The target is nicotinamide-nucleotide adenylyltransferase from Pyrobaculum aerophilum.

Target sequence: MKRALFPGRFQPPHWGHVYAVREILKEVDEVIITVGSAQFNYILKDPFTAGERIWMLREALREGGIDLSRVVIIPVPNVENNLEWLGRVKSLAPPFQIVYTGNPFVALLFKEAGYEVRQQPMFRREQLSSTRVRELILKGDPQWEELVPKSVAAIIKAIGGAERLRIAALGEAEPHKW

Starting binder: MDKTAVHETENMVLVGITMDMLYSMEVVPKKGASLDPEEEYIAELVYRIFNEGDDDAARELIQIVGNIKF

Backbone model:
């Protein structure tokens, strides 16, 4: 069984993530997706809970035609020490041999621990990011719906995601007005 | 684009930039300041890390900064 690790925050998932998973699954039998910063939610940078992100990922991948029996999704909280974070991933995940990342410090951490590291696949990199999706939602610009699968957009609407982001933005900009 | 001050010296701030599935760094000089030779070395390490995939440069930058969280 060949497995690859694919770390990310997925705040929210978008078509770039679906593309990356599809390309990874051409090379391995299963992909382990770690949902990072899992303890954070309801803040501007991390509006969605880990559970909501897992829900969005499963629907996004299904919409993208990916066989979910080949996907493992685990939430991983932030920890201060990077070696402890690595240990947490290893204790939560089934065995894996390959890590896909675009972060050279994550790459170095895993290389020194004996893993093969590959550059993650990228699609429409200038136009597709979770940061851009969140920015468009805050602006009330419906173009954000084109950046994510329809299922993800439906979830964000169902949980009141735009209002959640608006409230988080106001609280962080003017915290003294409570 | 999520920016974090990773390291600060007399004449510059090293900024980590998280953009979804990508990470990068920028050396930001303080207003009116020029980089000293040690700060220029940090800028060289950043260039080698992100343009050449240089693992030794990454390891050395971690040693200078102490810790780089991701």
């Amino acid at each position: 069984m060949k497995r690859a690790l694919f770390p990310g925050r997925f705040q929210p998932p978008h078509w770039g993530h679906v593309y990356a998973v599809r390309e990874i699954l051409k090379e391995v039998d299963e992909v382990i997706i770690t949902v990072g910063s899992a303890q954070f939610n309801y803040i501007l940078k991390d509006p969605f809970t880990a559970g909501e992100r897992i829900w969005m990922l499963r629907e996004a991948l299904r919409e993208g035609g990916i066989d979910l029996s080949r996907v493992v999704i685990i939430p991983v909280p932030n920890v201060e020490n990077n070696l402890e974070w690595l240990g947490r991933v290893k204790s939560l995940a089934p065995p894996f041999q390959i890590v896909y990342t675009g972060n050279p410090f994550v790459a170095l951490l895993f290389k020194e621990a004996g893993y093969e590291v590959r550059q993650q696949p990228m699609f429409r990199r200038e136009q597709l990011s979770s940061t851009r999706v969140r920015e468009l939602i805050l602006k009330g610009d419906p173009q954000w719906e084109e950046l994510v699968p329809k299922s993800v957009a439906a979830i964000i609407k169902a949980i009141g995601g735009a209002e959640r982001l608006r409230i988080a933005a106001l609280g962080e900009a003017e915290p003294h007005k409570w | 684009m999520d920016k974090t001050a990773v390291h600060e010296t007399e004449n510059m701030v090293l900024v980590g930039i998280t953009m979804d599935m990508l990470y990068s760094m920028e050396v930001v000089p303080k207003k009116g300041a020029s980089l000293d030779p040690e700060e220029e070395y940090i800028a060289e390490l950043v260039y080698r890390i992100f343009n050449e995939g240089d693992d030794d440069a990454a390891r050395e930058l971690i040693q200078i900064v102490g810790n780089i969280k991701f």

All structures and outcomes here come from computation, and none was measured in an experiment.

The first step makes the binder swaps Asp20→His + Leu22→Tyr. Loop residue Asp20 hydrogen-bonds to the target's His14, His17 and Ser130, while strand residue Leu22 rests against its Met122 and Arg125. Scoring the pair predicts far poorer binding. The variant cannot be placed reliably on the target, so there are no new contacts to read. Two bulky rings may simply not fit here.

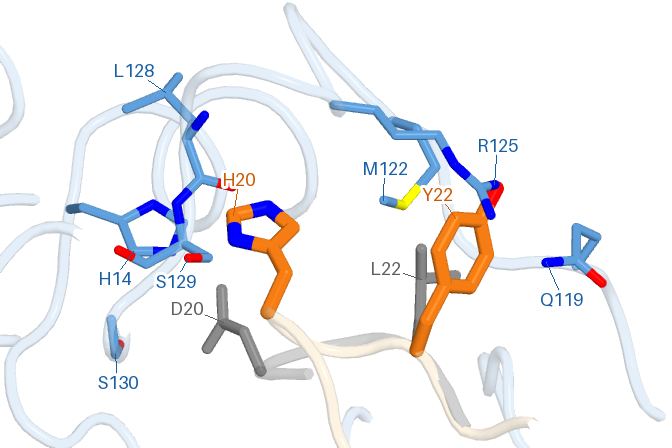
Asp20→His + Leu22→Tyr laid onto the starting pose near the target's His14, Met122, Arg125 and Ser130, with old side chains gray, new ones orange and target residues blue. In every panel, a dashed line is a polar contact in that particular model; the text follows the consensus of the predictions, so the two can differ.

Next is Met19→Asp + Phe70→Leu. Strand residue Met19 only grazes the target's Ser129, and the terminal Phe70 lies against its Asn82, Trp85, Phe105, Val106 and Leu109. This variant is predicted to bind more strongly, and it becomes the running best. Asp19 hydrogen-bonds to Ser129, while Leu70 keeps the same mostly hydrophobic neighbors. The new polar contact is a plausible source of the gain, though the swaps are not tested separately.

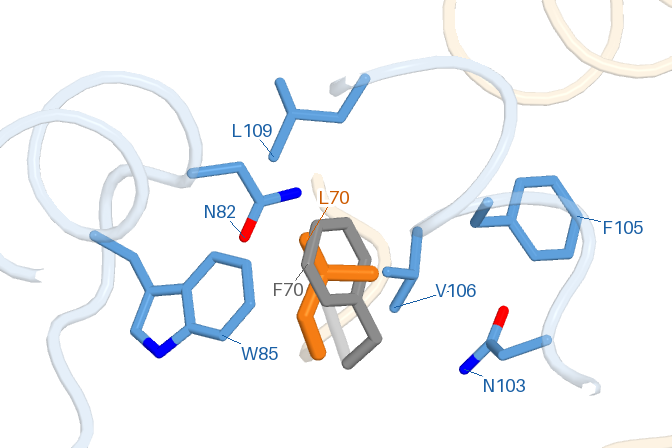
Phe70→Leu among the target's Asn82, Trp85, Phe105, Val106 and Leu109.

Asp20→Leu + Leu70→Tyr changes the residue bonded to the target's histidines and the one beside its Trp85. Placed in the running best, the pair shifts predicted binding very unfavorably. Leu20 touches only the target's Leu128. Tyr70 keeps the old contacts and hydrogen-bonds to the target's Asn82, but the binder's Ile68 loses its backbone bond to that residue. The likeliest cost is at position 20, where leucine cannot replace a carboxylate's hydrogen bonds.

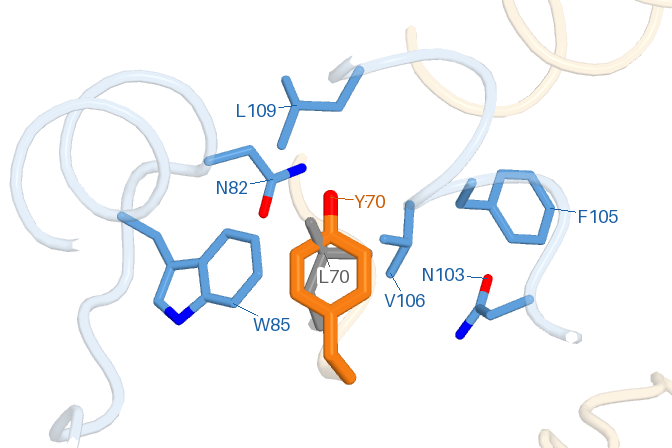
Leu70→Tyr beside the target's Asn82, Trp85 and Phe105.

Asp55→Glu + Leu61→Val alters the binder's second helix. Asp55 touches the target's Leu108 and forms a salt bridge with its Lys111, while Leu61 brushes its Phe105. The computed verdict is reduced binding. Glu55 keeps the bridge but leaves Leu108, and Val61 settles against Phe105. The shorter acid may fit better, or valine, which is less comfortable in helices, may be the cost.

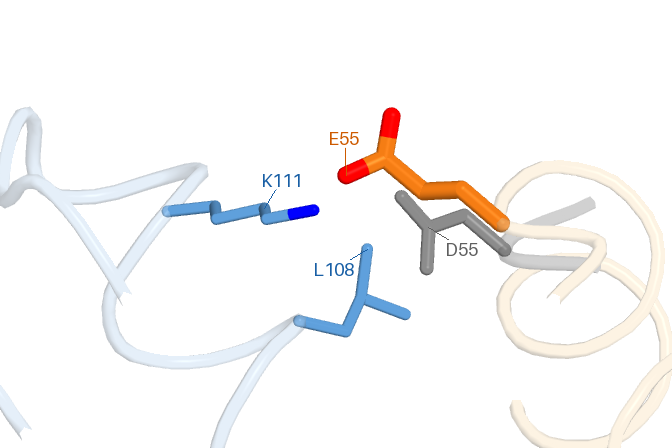
Asp55→Glu next to the target's Leu108 and Lys111.

In Ile49→Met + Asn67→His, the first helix's Ile49 starts against the target's Pro104 and Phe105, and loop residue Asn67 bonds to the backbone of its Glu80. Scoring predicts much poorer binding. Met49 keeps both neighbors, but His67 touches Glu80 without a hydrogen bond. Although new backbone bonds appear elsewhere, the binder's Phe50 and Ala58 both leave Phe105, hinting at a looser fit around that ring.

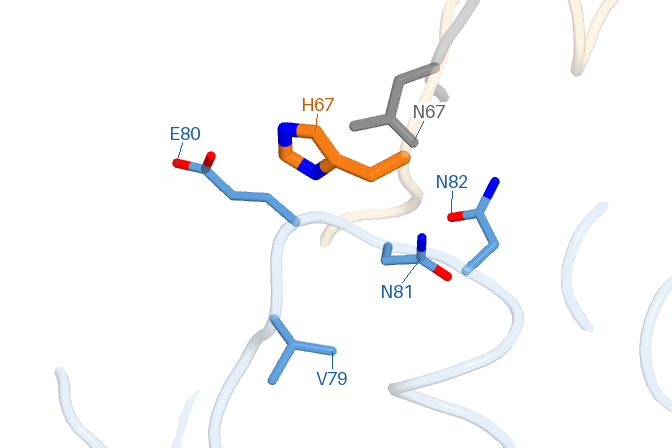
Asn67→His near the target's Glu80, Asn81 and Asn82.

The next step is Asp54→Ser + Asn67→Asp + Leu70→Phe. Loop residue Asp54 has no lasting target contact, Asn67 still bonds to the target's Glu80 backbone, and Leu70 sits by its Trp85. The variant is expected to bind more strongly, and all three swaps carry forward. Ser54 stays clear of the target, and Phe70 has the same partners as leucine. Asp67 bonds to the target's Asn82 backbone, while the binder's Lys69 takes over the Glu80 backbone. This may secure the binder's tail better.

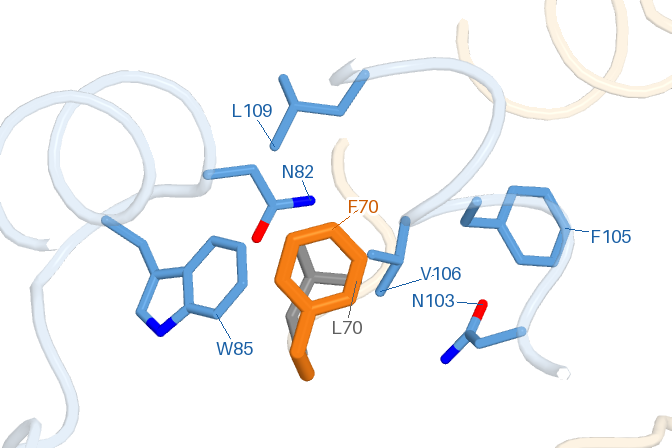
Leu70→Phe among the target's Asn82, Trp85, Phe105, Val106 and Leu109.

Thr18→Asp + Leu22→Glu changes strand residues. Thr18 skims the target's Arg9, and Leu22 leans on its Met122. In the running best, the pair shifts predicted binding favorably and is kept. Asp18 forms a salt bridge with Arg9, and Glu22 forms one with the target's Arg125 while still touching Met122. Matching these arginines with negative charge is the likely benefit.

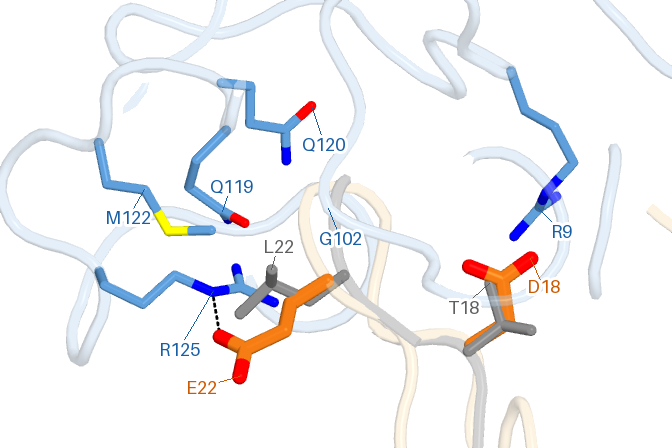
Leu22→Glu + Thr18→Asp with the target's Arg9, Met122 and Arg125.

Ala58→Ile + Arg59→Asp returns to the second helix. Ala58 touches the target's Phe105, and Arg59 lies along its Leu108 and pairs with its Glu112. The predicted verdict is sharply reduced binding. Asp59 puts a negative charge near Glu112, probably turning attraction into repulsion. Ile58 reaches Pro104 and Leu108 on the target too, but the binder's Ile62 loses Phe105, so crowding may contribute.

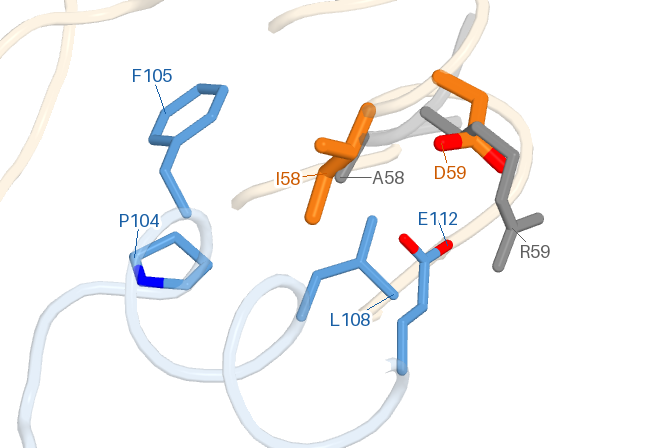
Ala58→Ile + Arg59→Asp facing the target's Pro104, Phe105, Leu108 and Glu112.

Then comes Ala58→Gly + Ile62→Phe + Asp67→Glu. Ala58 and Ile62 both meet the target's Phe105, and Asp67 holds its Asn82 backbone. Scoring the trio predicts far poorer binding. Gly58 makes almost no contact, Phe62 spreads across Phe105 and the target's Leu108, and Glu67 bonds to the backbone of the target's Asn81 instead. The binder's Phe70 loses Phe105. A helix-weakening glycine and a large ring may together disturb this hydrophobic cluster.

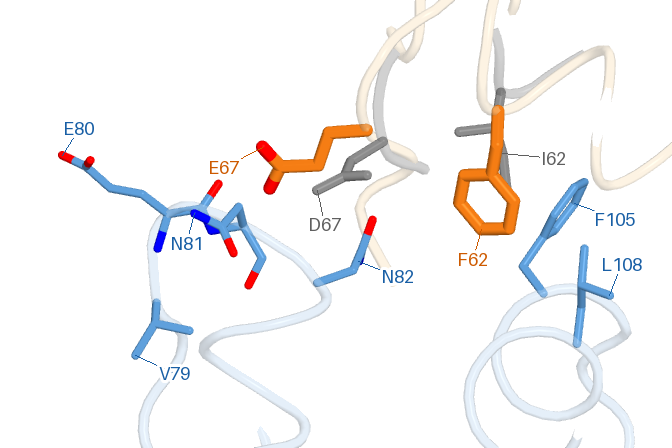
Asp67→Glu + Ile62→Phe near the target's Asn81, Asn82, Phe105 and Leu108.

Thr4→Asp + Arg59→His changes a strand residue that hardly reaches the target's Lys45 and the arginine paired with its Glu112. The variant is predicted to bind more weakly than the running best. Asp4 gains a salt bridge to Lys45, but His59 keeps only the Leu108 contact. The binder's Asp20 also trades the target's His14 and Ser130 for nearby backbone. The new bridge apparently does not cover the losses.

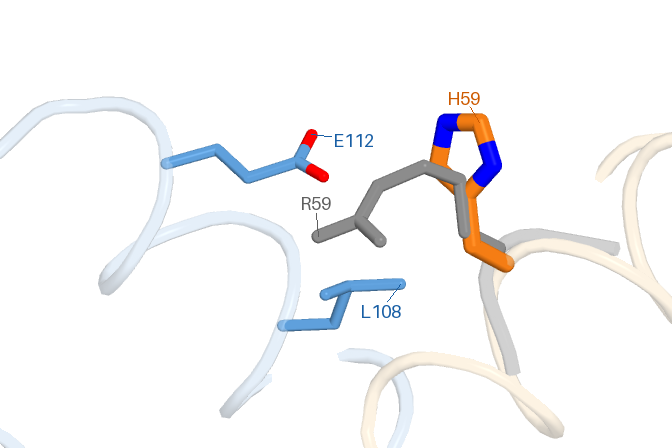
Arg59→His beside the target's Leu108 and Glu112.

With Glu22→Asn + Phe70→Ser, the residues in play are the partner of the target's Arg125 and the ring beside its Trp85. Placed in the running best, these swaps push predicted binding far down. Neutral Asn22 still touches the target's Met122 but loses the salt bridge. Ser70 makes only faint contacts, and is probably too small and polar for its hydrophobic site.

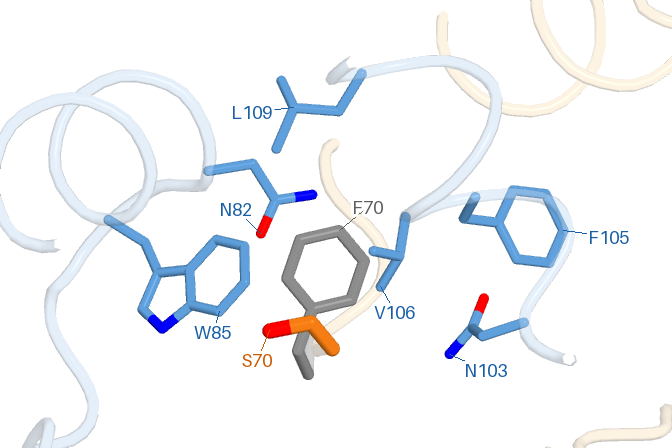
Phe70→Ser among the target's Asn82, Trp85, Phe105, Val106 and Leu109.

Glu22→Asp + Ala33→Gly + Arg48→Gln shortens the acid paired with the target's Arg125 and changes loop and helix residues with no regular target contact. The computed verdict is essentially unchanged binding, and the running best stays. Asp22 keeps both the bridge and the contact with the target's Met122, while Gly33 and Gln48 remain off the interface. Charge seems to matter more than length at position 22.

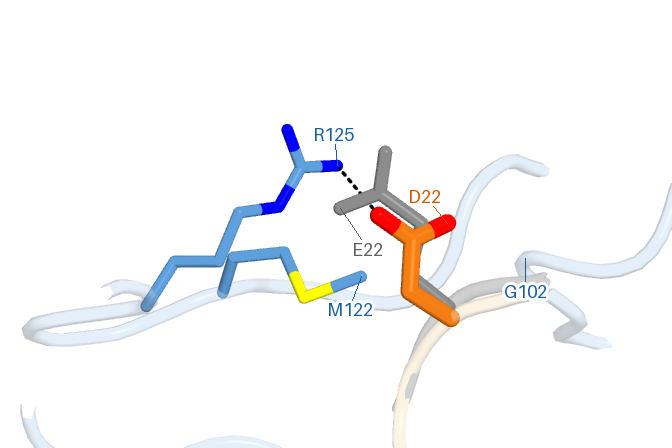
Glu22→Asp near the target's Met122 and Arg125.

Asp20→Gly + Ile68→Leu + Lys69→Leu follows. Asp20 bonds to the target's His14, His17 and Ser130. Ile68 touches the target's Phe105 and bonds through its own backbone to Asn82, and Lys69 holds the target's Glu80 backbone. Scoring predicts much poorer binding. Gly20 only brushes His17, and the leucines touch Phe105 and Glu80 without hydrogen bonds. Losing polar anchors in both regions probably explains the drop.

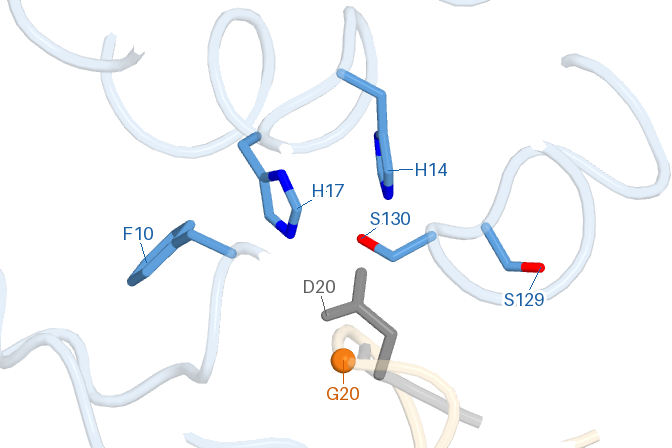
Asp20→Gly near the target's His14, His17 and Ser130.

Asp18→Thr + Glu22→Asp alters the acids paired with the target's Arg9 and Arg125. The variant is expected to bind more weakly than the running best. Asp22 again keeps its bridge, while Thr18 has no lasting contact. Since Asp22 was tolerated earlier, the lost bridge to Arg9 is the likelier cause.

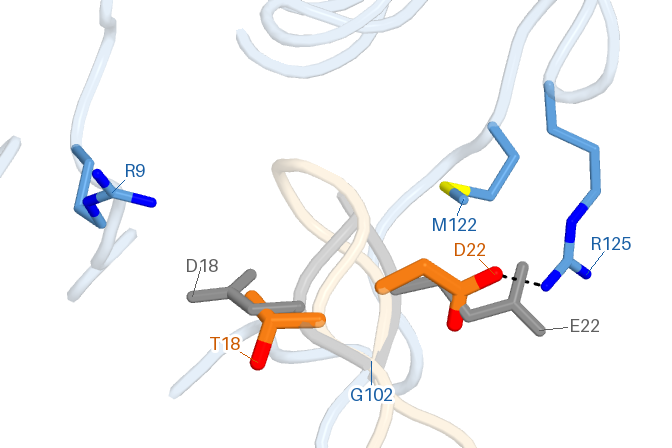
Glu22→Asp + Asp18→Thr with the target's Arg9, Met122 and Arg125.

In Glu39→Asp + Asp67→Asn, helix residue Glu39 is away from the interface and Asp67 holds the target's Asn82 backbone. Put into the running best, the pair shifts predicted binding unfavorably. Asp39 remains out of contact. Asn67 bonds to Asn82 and the target's Glu80 backbone, while the binder's Lys69 switches to a salt bridge with Glu80. These contacts do not clearly explain the decline, though it fits the earlier gain that included Asp67.

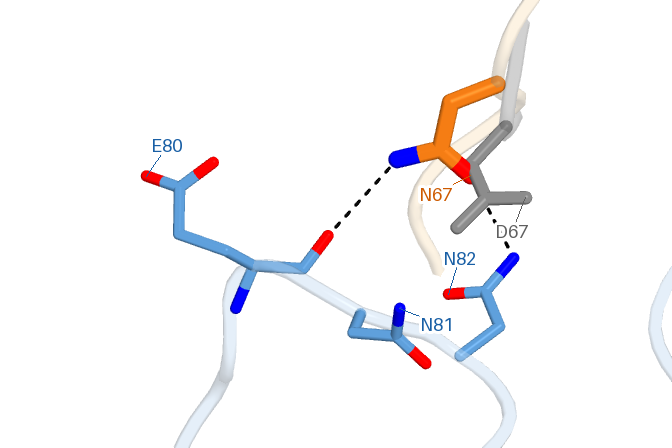
Asp67→Asn beside the target's Glu80, Asn81 and Asn82.

Glu22→Asp + Leu61→Phe + Asp67→Glu involves residues that meet the target's Arg125, Phe105 and Asn82, respectively. The predicted verdict is roughly unchanged binding, so the swaps are not kept. Each new residue retains that partner, although Glu67 makes no hydrogen bond. The binder's Asp20 again trades the target's His14 and Ser130 for backbone bonds at Arg9 and Phe10. Preserving each side chain's charge or hydrophobic character may leave room for such adjustments.

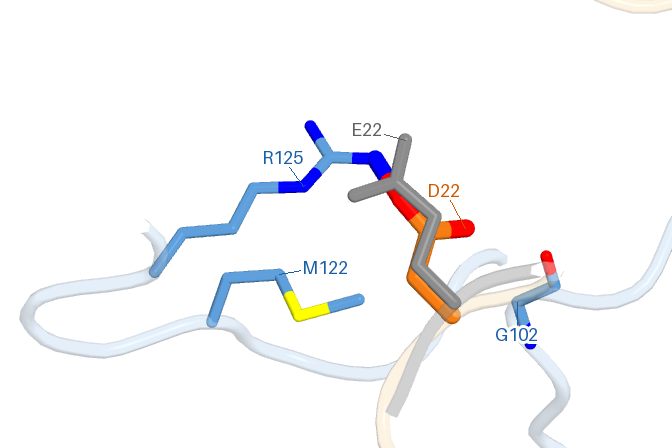
Glu22→Asp alongside the target's Gly102, Met122 and Arg125.

Ile68→Lys + Lys69→Ser changes the tail, where Ile68 meets the target's Phe105 and Asn82, and Lys69 bonds to its Glu80 backbone. Scoring the pair predicts poorer binding. Lys68 keeps the backbone bond to Asn82 but leaves Phe105, and Ser69 makes little contact. The binder's Phe70 also loses the target's Asn82, Trp85 and Val106, so its neighbors probably help to seat it.

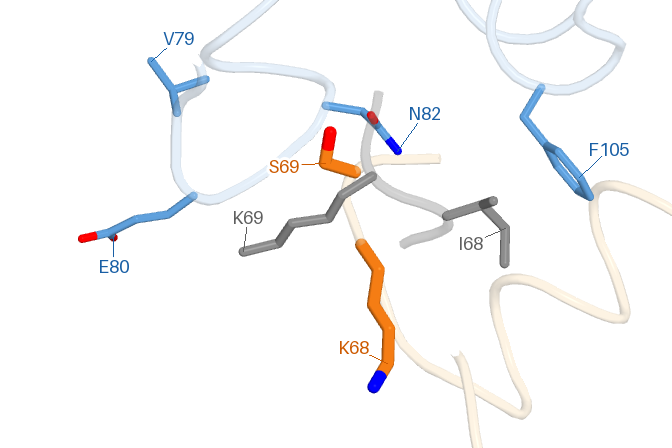
Ile68→Lys + Lys69→Ser near the target's Glu80, Asn82 and Phe105.

Asp20→Thr + Arg59→His + Ile62→Thr replaces the residues meeting the target's histidines, Glu112 and Phe105. This variant is expected to bind far more weakly. Thr20 only skirts the site that aspartate bonded to, His59 makes a hydrogen bond to Glu112 in place of the salt bridge, and the more polar Thr62 still touches Phe105. Each could contribute, but the result fits every earlier replacement of Asp20.

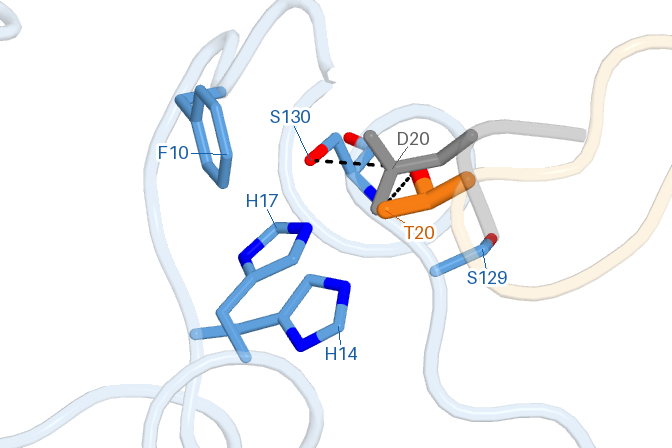
Asp20→Thr near the target's His14, His17, Ser129 and Ser130.

The best design overall carries Thr18→Asp + Met19→Asp + Leu22→Glu + Asp54→Ser + Asn67→Asp, with Phe70 restored. It is predicted to bind far better than the start, and its interface is modelled with confidence.

Final binder: MDKTAVHETENMVLVGIDDDMEYSMEVVPKKGASLDPEEEYIAELVYRIFNEGSDDAARELIQIVGDIKF

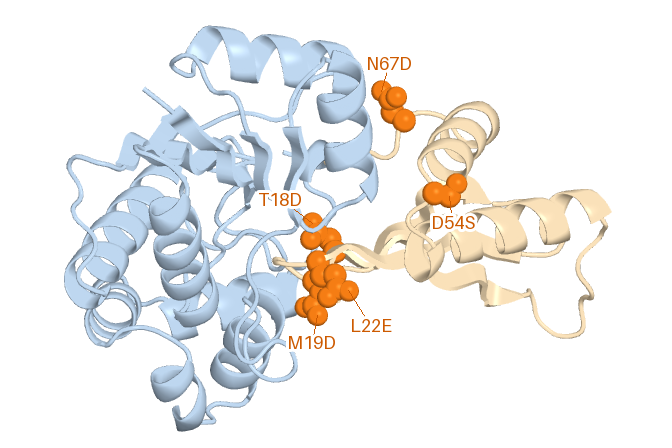
The whole final complex, with the target pale blue, the binder pale orange and side chains that differ from the start shown as orange spheres.

The predictions favor a binder that brings acids to the target's histidines and arginines. Keep the binder's Asp20 facing His14, His17 and Ser130: every variant replacing it is predicted to bind far worse, though each also carries other swaps. Around it, Asp2 and Asp18 pair with the target's Arg9, Asp19 reaches its Ser129 and Arg125, and either Glu or Asp at position 22 also serves Arg125.

The predictions also favor hydrophobic cover for the target's Phe105, supplied by the binder's Tyr23, Met25, Ile49, Ala58, Leu61, Ile62 and Ile68. Position 70 suits a large hydrophobic side chain, Phe or Leu, beside the target's Trp85, and Asp67 and Lys69 appear to steady that tail. At the edge, the binder's Asp55 and Arg59 complement the target's Lys111 and Glu112. Avoid neutralizing the acidic stretch, placing an acid opposite Glu112, resizing positions 58 and 62 without care, or putting polar side chains in place of Ile68 and Phe70.